# Designing a minibinder for a putative BlaI family regulator

A tryptophan on a strand of the target offers its broad ring to the binder, with prolines and acidic side chains nearby. The target is a putative BlaI family transcriptional regulator from Actinomycetes, and the binder is a helical miniprotein of 63 residues. All structures here are predicted, and every binding outcome is computed from them rather than measured.

Target sequence: MASGGFGELESVVMDTVWSAAEPVSVRQVREVIAAERQIAYTTVMTTMDNLHRKGWLDRERQGKAYLYWPTLTREQYSAGQMRAALDAGGRAEDVLARFIETMTPAQSQRLREALRQRPRGIDHPDPHS

Starting binder: QSSKMTELKRIFWLLQRKYGSQYFSDKERKLFFEIGEKNPNMTPEEVEKEFMKEVKEERKKAQ

Predicted starting complex, target first:
Amino acid sequence: MASGGFGELESVVMDTVWSAAEPVSVRQVREVIAAERQIAYTTVMTTMDNLHRKGWLDRERQGKAYLYWPTLTREQYSAGQMRAALDAGGRAEDVLARFIETMTPAQSQRLREALRQRPRGIDHPDPHS
Amino acid sequence: QSSKMTELKRIFWLLQRKYGSQYFSDKERKLFFEIGEKNPNMTPEEVEKEFMKEVKEERKKAQ
Repeated sequence: MASGGFGELESVVMDTVWSAAEPVSVRQVREVIAAERQIAYTTVMTTMDNLHRKGWLDRERQGKAYLYWPTLTREQYSAGQMRAALDAGGRAEDVLARFIETMTPAQSQRLREALRQRPRGIDHPDPHS
Repeated sequence: QSSKMTELKRIFWLLQRKYGSQYFSDKERKLFFEIGEKNPNMTPEEVEKEFMKEVKEERKKAQ
């Protein structure tokens, strides 16, 4: 996507590949996209080849066709975009405070639980003091 | 052409899809590929099996 470095068609292809349960061929990706818009096989093929060359897809030959899968999960990619925004933004603690304000109560609870489960250093010798 | 490293990458992606992208730590991800590199005669499927065994054993020891 433009904000994440993917063009419009690249974003659609990546979304299709991330949604698949297994590695996919160009034909399979084209079939999914064609349900919503007209698109040529060769356009999808070229896009997937470019995404592979850029390092966003891995592939393996299976018979006469390639099967593709993403180098990062959707969540890994999204977390990287969040990291980049923190690094590029103003003061990170202020950016985080604004981000936390957008969270639902359920999301906030899951974040609190995740932070509690991370290992702590020596400055936490007694968790109940 | 298919290589062992490419097959290991595919298998690890499938593991992350099965368990969730947060399930394995960065250290555990490195362990997966390390097992594959240090054991050239293991198939990628054998690497996966040994990896999961080691992860479960190490997590039990940490409790």

That tryptophan is W69. The binder's first helix lays T6, R10 and W13 against it, and R10 also forms a salt bridge with target E60. Farther along, binder R17 hydrogen-bonds to the backbone of target A20, while binder Q16 and S21 meet the target around T73, E75 and Q76.

Each variant is made from, and compared with, the best design so far, called the reference. Changes always refer to the binder.

## Around target E60

Problem: What does T6→I/E7→K, early in the first helix, do to the starting design?

Solution: The pair is computed to be favorable, and this variant becomes the reference. Binder E7 holds a negative charge close to target E60, whereas K7 forms a salt bridge with it. Binder I6 rests against target E60 and W69 as threonine does, although binder S2 stops packing against E60. Turning repulsion into attraction is a likely explanation, but the more hydrophobic isoleucine may also contribute.

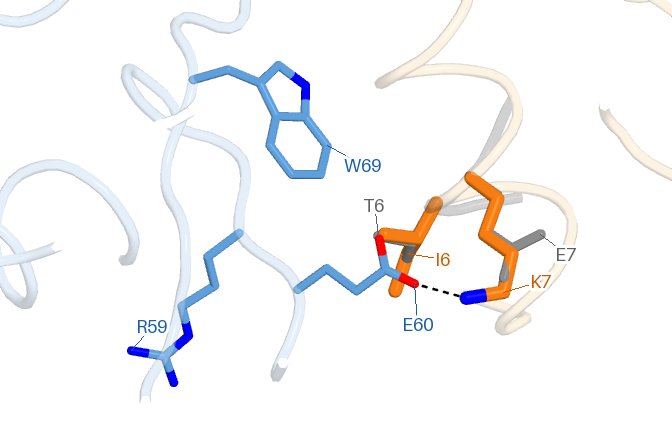
T6→I/E7→K, with old side chains in gray, new ones in orange, and target R59, E60 and W69 in blue. In every panel, a dashed line is a polar contact in that particular model; the discussion ignores those that don't recur across predictions.

Problem: How does I6→T/K9→M/R10→F/S21→Y compare with the reference?

Solution: It is a far poorer predicted binder and is dropped. No reliable binding arrangement emerges, so only the old contacts offer clues. Binder R10 lies across target P23 and W69 and pairs with E60, a salt bridge that phenylalanine cannot make. Tyrosine may also be too bulky where binder S21 hydrogen-bonds to target E75. Neither effect can be separated from the changes at positions 6 and 9.

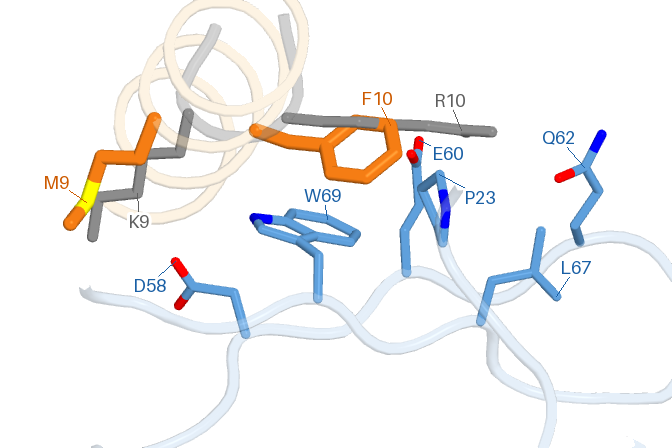
R10→F and K9→M, laid onto the earlier design's pose, with target P23, D58, E60 and W69.

Problem: What happens with K7→N/R10→S, which puts neutral polar residues in the first helix?

Solution: The modelled interaction gets much weaker, so the reference stands. The variant cannot be placed on the target with confidence. Both original side chains form salt bridges with target E60, which their short replacements cannot do. Serine probably also gives up arginine's packing against target P23 and W69.

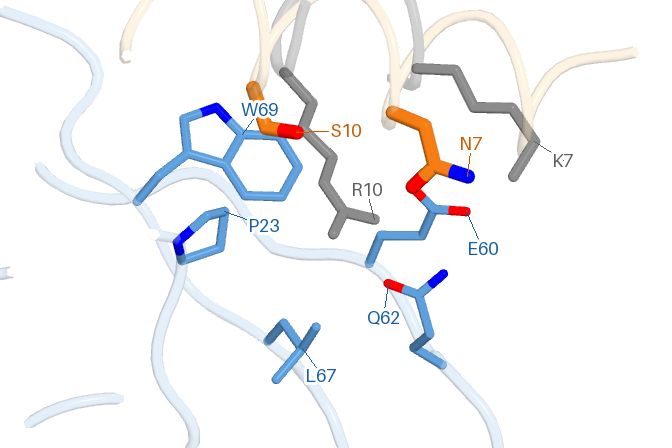
R10→S and K7→N beside target P23, E60 and W69.

## Target W69 and the loop at A20

Problem: What is the effect of S3→E/R10→K/I11→T/W13→Y, all in the first helix?

Solution: This variant is expected to be a stronger binder, and all its changes are carried forward. Binder K10 keeps arginine's packing and its salt bridge with target E60. Binder Y13 stays on target W69 and P70 but touches T73 in place of E22 and P23. Positions 3 and 11 make no consistent contact before or after. The smaller aromatic ring may fit more comfortably, though no change is tested alone.

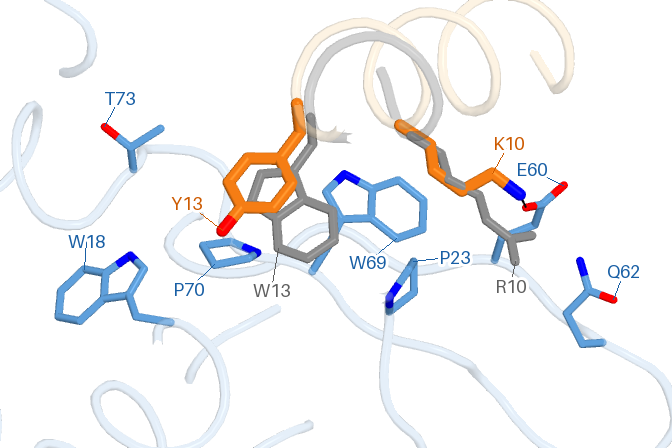
W13→Y and R10→K with target P23, E60, W69, P70 and T73.

Problem: How does the design respond to K10→R/Y13→W/R17→K/S21→V?

Solution: The combination is computed to be strongly unfavorable and is not kept. Binder R10 and W13 resume their earlier contacts, and K17 preserves arginine's hydrogen bonds to the backbone of target W18 and A20. Binder V21 still touches target T73 and E75 but lacks serine's hydrogen bond to E75, while binder Q16 loses its hold on target T73 and Q76. Loosening of this polar edge may account for part of the decline.

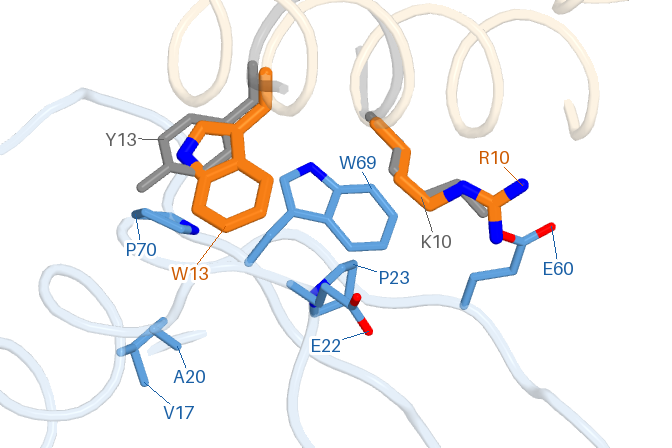
Y13→W and K10→R near target E22, P23, E60, W69 and P70.

Problem: What about K10→R/Y13→W/R17→Q/E54→R?

Solution: The result is a poorer predicted binder, leaving the reference in place. Binder R10 retains lysine's contacts, and W13 spreads onto target A21, E22 and P23 while leaving T73. Binder Q17 bonds to the backbone of target A20 but not W18, a plausible cost. Position 54, in the third helix, has no lasting contact. The decline is smaller than in the preceding variant, perhaps because binder Q16 and S21 remain engaged.

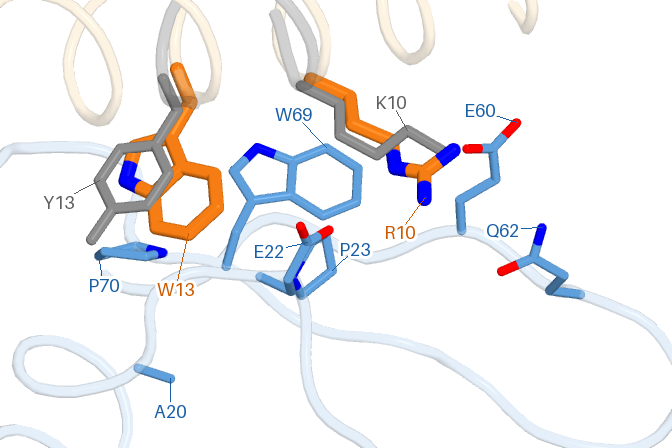
Y13→W and K10→R with target A20, E22, P23, E60 and W69.

Problem: How do the hydrophobic replacements K10→I/R17→M fare?

Solution: The variant is expected to be a much weaker binder and is set aside. Its position on the target is uncertain. Isoleucine cannot replace lysine's salt bridge with target E60, and methionine's side chain cannot donate hydrogen bonds to the target backbone at W18 and A20. Hydrophobic bulk seems a poor substitute at one or both positions.

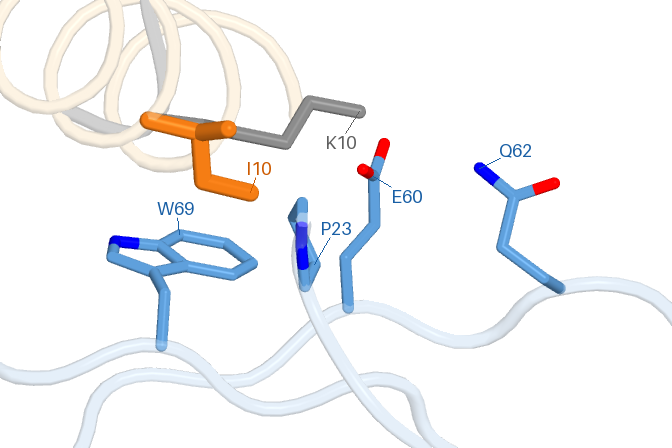
K10→I, superimposed on the earlier design's pose, with target P23, E60, Q62 and W69.

Problem: What follows from R17→Q/K30→A?

Solution: The modelled interaction gets weaker, and neither change is kept. Binder Q17 again reaches the backbone of target A20 but misses W18, while position 30, in the second helix, makes no regular contact either way. Elsewhere, binder K9 gains a salt bridge with target D58, and binder Y13 shifts from target T73 toward E22 and P23. Glutamine is probably too short to span the backbone as arginine does, though an indirect effect of alanine remains possible.

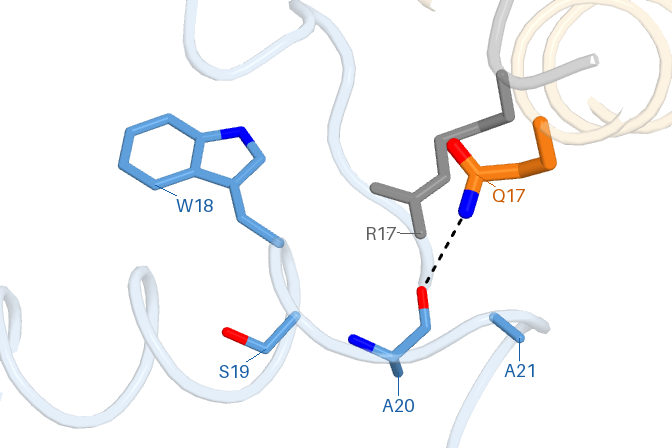
R17→Q beside target W18, S19, A20 and A21.

## The D58 edge and the aromatic center

Problem: What comes of Q1→E/Q22→N, both in loop regions of the binder?

Solution: This is a better predicted binder, and it becomes the reference. Neither glutamine touches the target consistently, nor does the new N22. Binder E1 sits near target D58, where like charges would ordinarily repel. The contacts do not explain the gain.

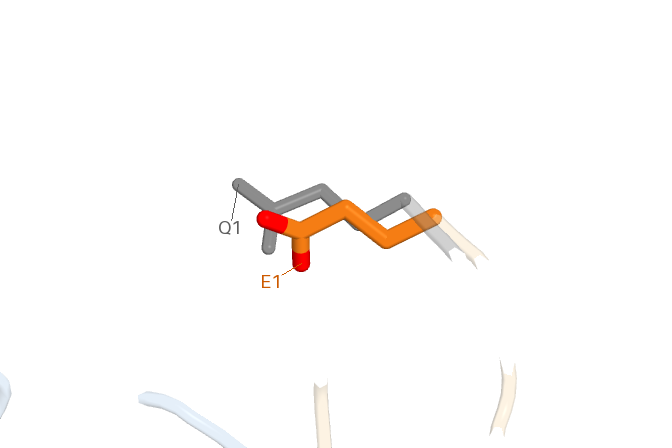
Q1→E, with no target residue close enough to be drawn.

Problem: How does Y13→A/D26→M affect the design?

Solution: These changes are computed to be highly unfavorable, and the reference holds. No dependable model of the complex results. Alanine removes the ring that covers target W69, P70 and T73. Binder D26, in the second helix, has no stable target contact to lose, so the missing ring is the likelier cause.

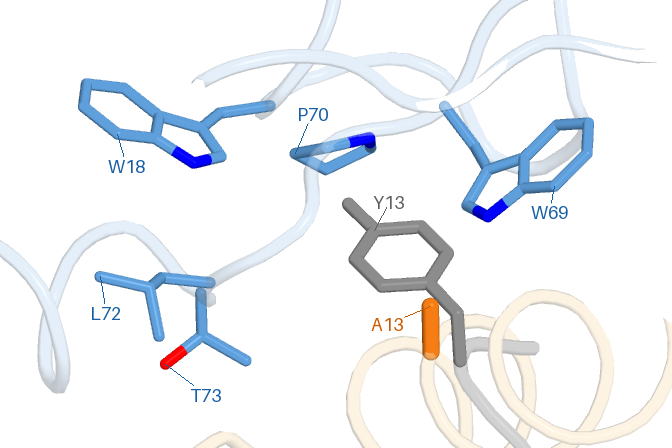
Y13→A with target W18, W69, P70, L72 and T73.

Problem: What do the adjacent changes K9→E/K10→Y do?

Solution: They give a far poorer predicted binder, which is discarded. Its placement is unresolved. Binder K9 only grazes target D58 and W69, but glutamate there could repel D58. Tyrosine at position 10 cannot form the salt bridge with target E60. Both changes remove positive charge facing an acidic strand, which may explain the loss.

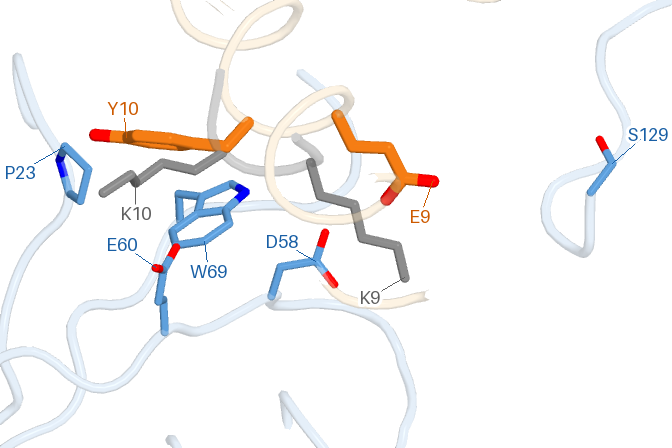
K10→Y and K9→E near target P23, D58, E60 and W69.

Problem: Where does Y13→G/R17→N leave the interaction?

Solution: The modelled interaction becomes far weaker, and the reference is unchanged. The prediction settles on no convincing complex. Glycine offers no side chain to target W69 and P70 and tends to destabilize helices. Asparagine probably lacks arginine's reach toward the target backbone at W18 and A20.

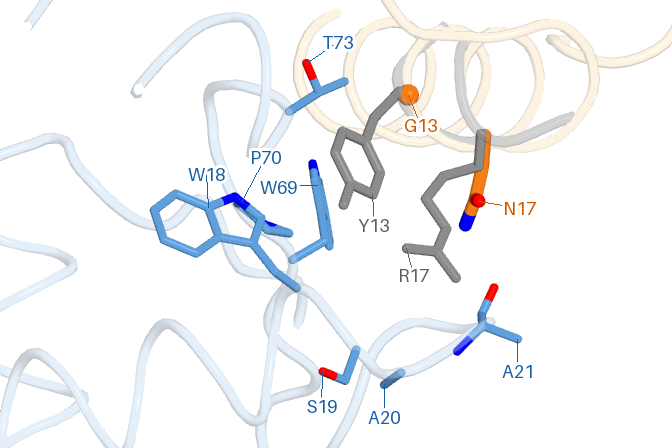
R17→N and Y13→G, laid onto the earlier design's pose, with target W18, A20, W69, P70 and T73.

Problem: What results from I6→V/Y13→M/R17→V/D26→F?

Solution: A weaker binder is expected, so the variant is not adopted. It docks differently, and binder V6 loses isoleucine's contacts with target E60 and W69. Binder M13 now meets target G55, W56 and L72, binder V17 meets target W56, Y77, G80 and Q81, and binder F26 lies against target R53 and K54. The new hydrophobic side chains may favor another surface without making up for the original interactions.

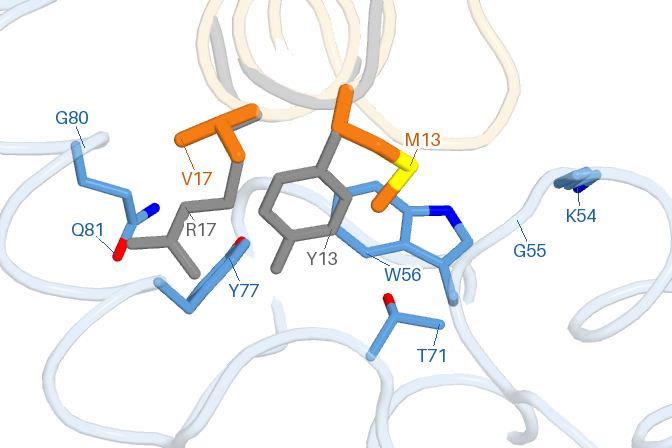
Y13→M and R17→V, with the old binder laid onto the new pose, near target G55, W56, Y77, G80 and Q81.

## Polar contacts from target E75 to E60

Problem: How does Q16→N/S21→H, in the first helix and the loop after it, perform?

Solution: It is computed to be markedly unfavorable and is not retained. The shorter binder N16 merely brushes target T73 and loses the hydrogen bond to Q76. Binder H21 touches target T73 and E75 without serine's hydrogen bonds to them. Packing also lapses between binder I6, K10 and Y13 and target W69, P23 and T73, respectively. New contacts from binder K9, Y13 and R17 to target D58, P23 and A21 apparently do not compensate. The lost hydrogen bonds may help seat the whole helix.

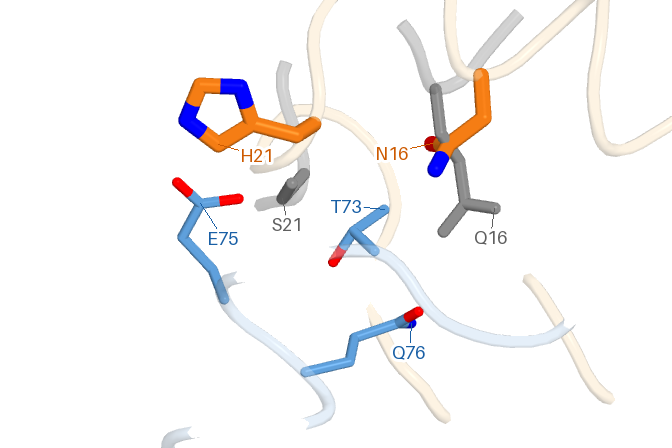
S21→H and Q16→N facing target T73, E75 and Q76.

Problem: What is the outcome of K9→R/S21→Q?

Solution: The variant is a much poorer predicted binder, and the reference stays. Binder R9 packs against target D58 and forms a salt bridge with it, and binder E1 no longer sits near that like charge. Both look helpful. However, binder Q21 contacts target T73 and E75 without serine's hydrogen bonds. This suggests that the small hydroxyl side chain matters, although a cost from R9 cannot be excluded.

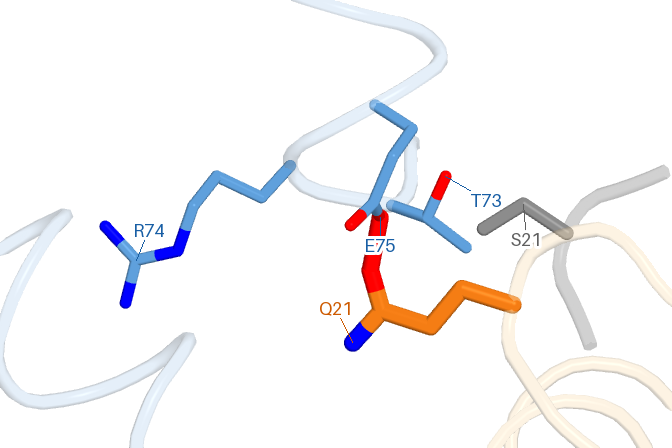
S21→Q beside target T73, R74 and E75.

Problem: How does K10→R/R17→Q compare?

Solution: The modelled interaction weakens, and the pair is not carried forward. Binder R10 keeps its contacts with target E60 and W69 but leaves P23, and binder Q17 again lacks the bond to target W18. Binder Y13 trades target T73 for P23, and binder S21 loses its hydrogen bond to T73. Every variant with Q17 declines, which points toward that change, though it never appears alone.

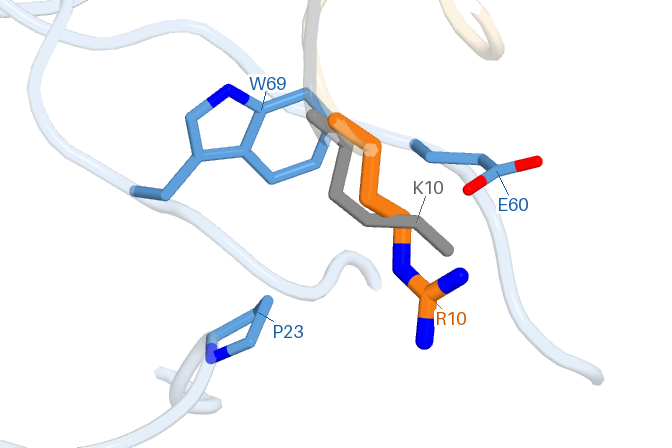
K10→R with target P23, E60 and W69.

## The whole interface

The best design carries Q1→E/S3→E/T6→I/E7→K/R10→K/I11→T/W13→Y/Q22→N. It is a far better predicted binder than the starting design, and its interface is modelled with confidence.

Final binder: ESEKMIKLKKTFYLLQRKYGSNYFSDKERKLFFEIGEKNPNMTPEEVEKEFMKEVKEERKKAQ

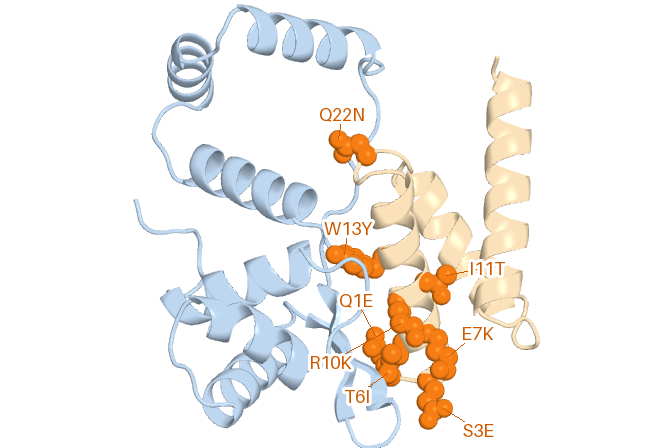
The final complex, with the target in pale blue, the binder in pale orange, and side chains that differ from the start as orange spheres.

The predictions favor a helix that presents positive charge to target E60 from binder positions 7 and 10. Position 10 suits a long basic side chain that also lies across target P23 and W69. Lysine is used in the best design, though arginine can make the same contacts. An aromatic ring at position 13, here tyrosine, covers target W69 and P70, flanked by binder I6 on target W69 and binder L14 on target P23.

Beyond that center, the predictions favor well-matched hydrogen bonds: arginine at position 17 for the backbone of target W18 and A20, glutamine at 16 for target Q76, and serine at 21 for target T73 and E75. Because changes come in groups, these preferences are inferences. The patterns to avoid, by the same predictions, are an uncharged residue at position 10, loss of the ring at 13, a shorter neutral side chain at 17, and a bulkier replacement for serine at 21.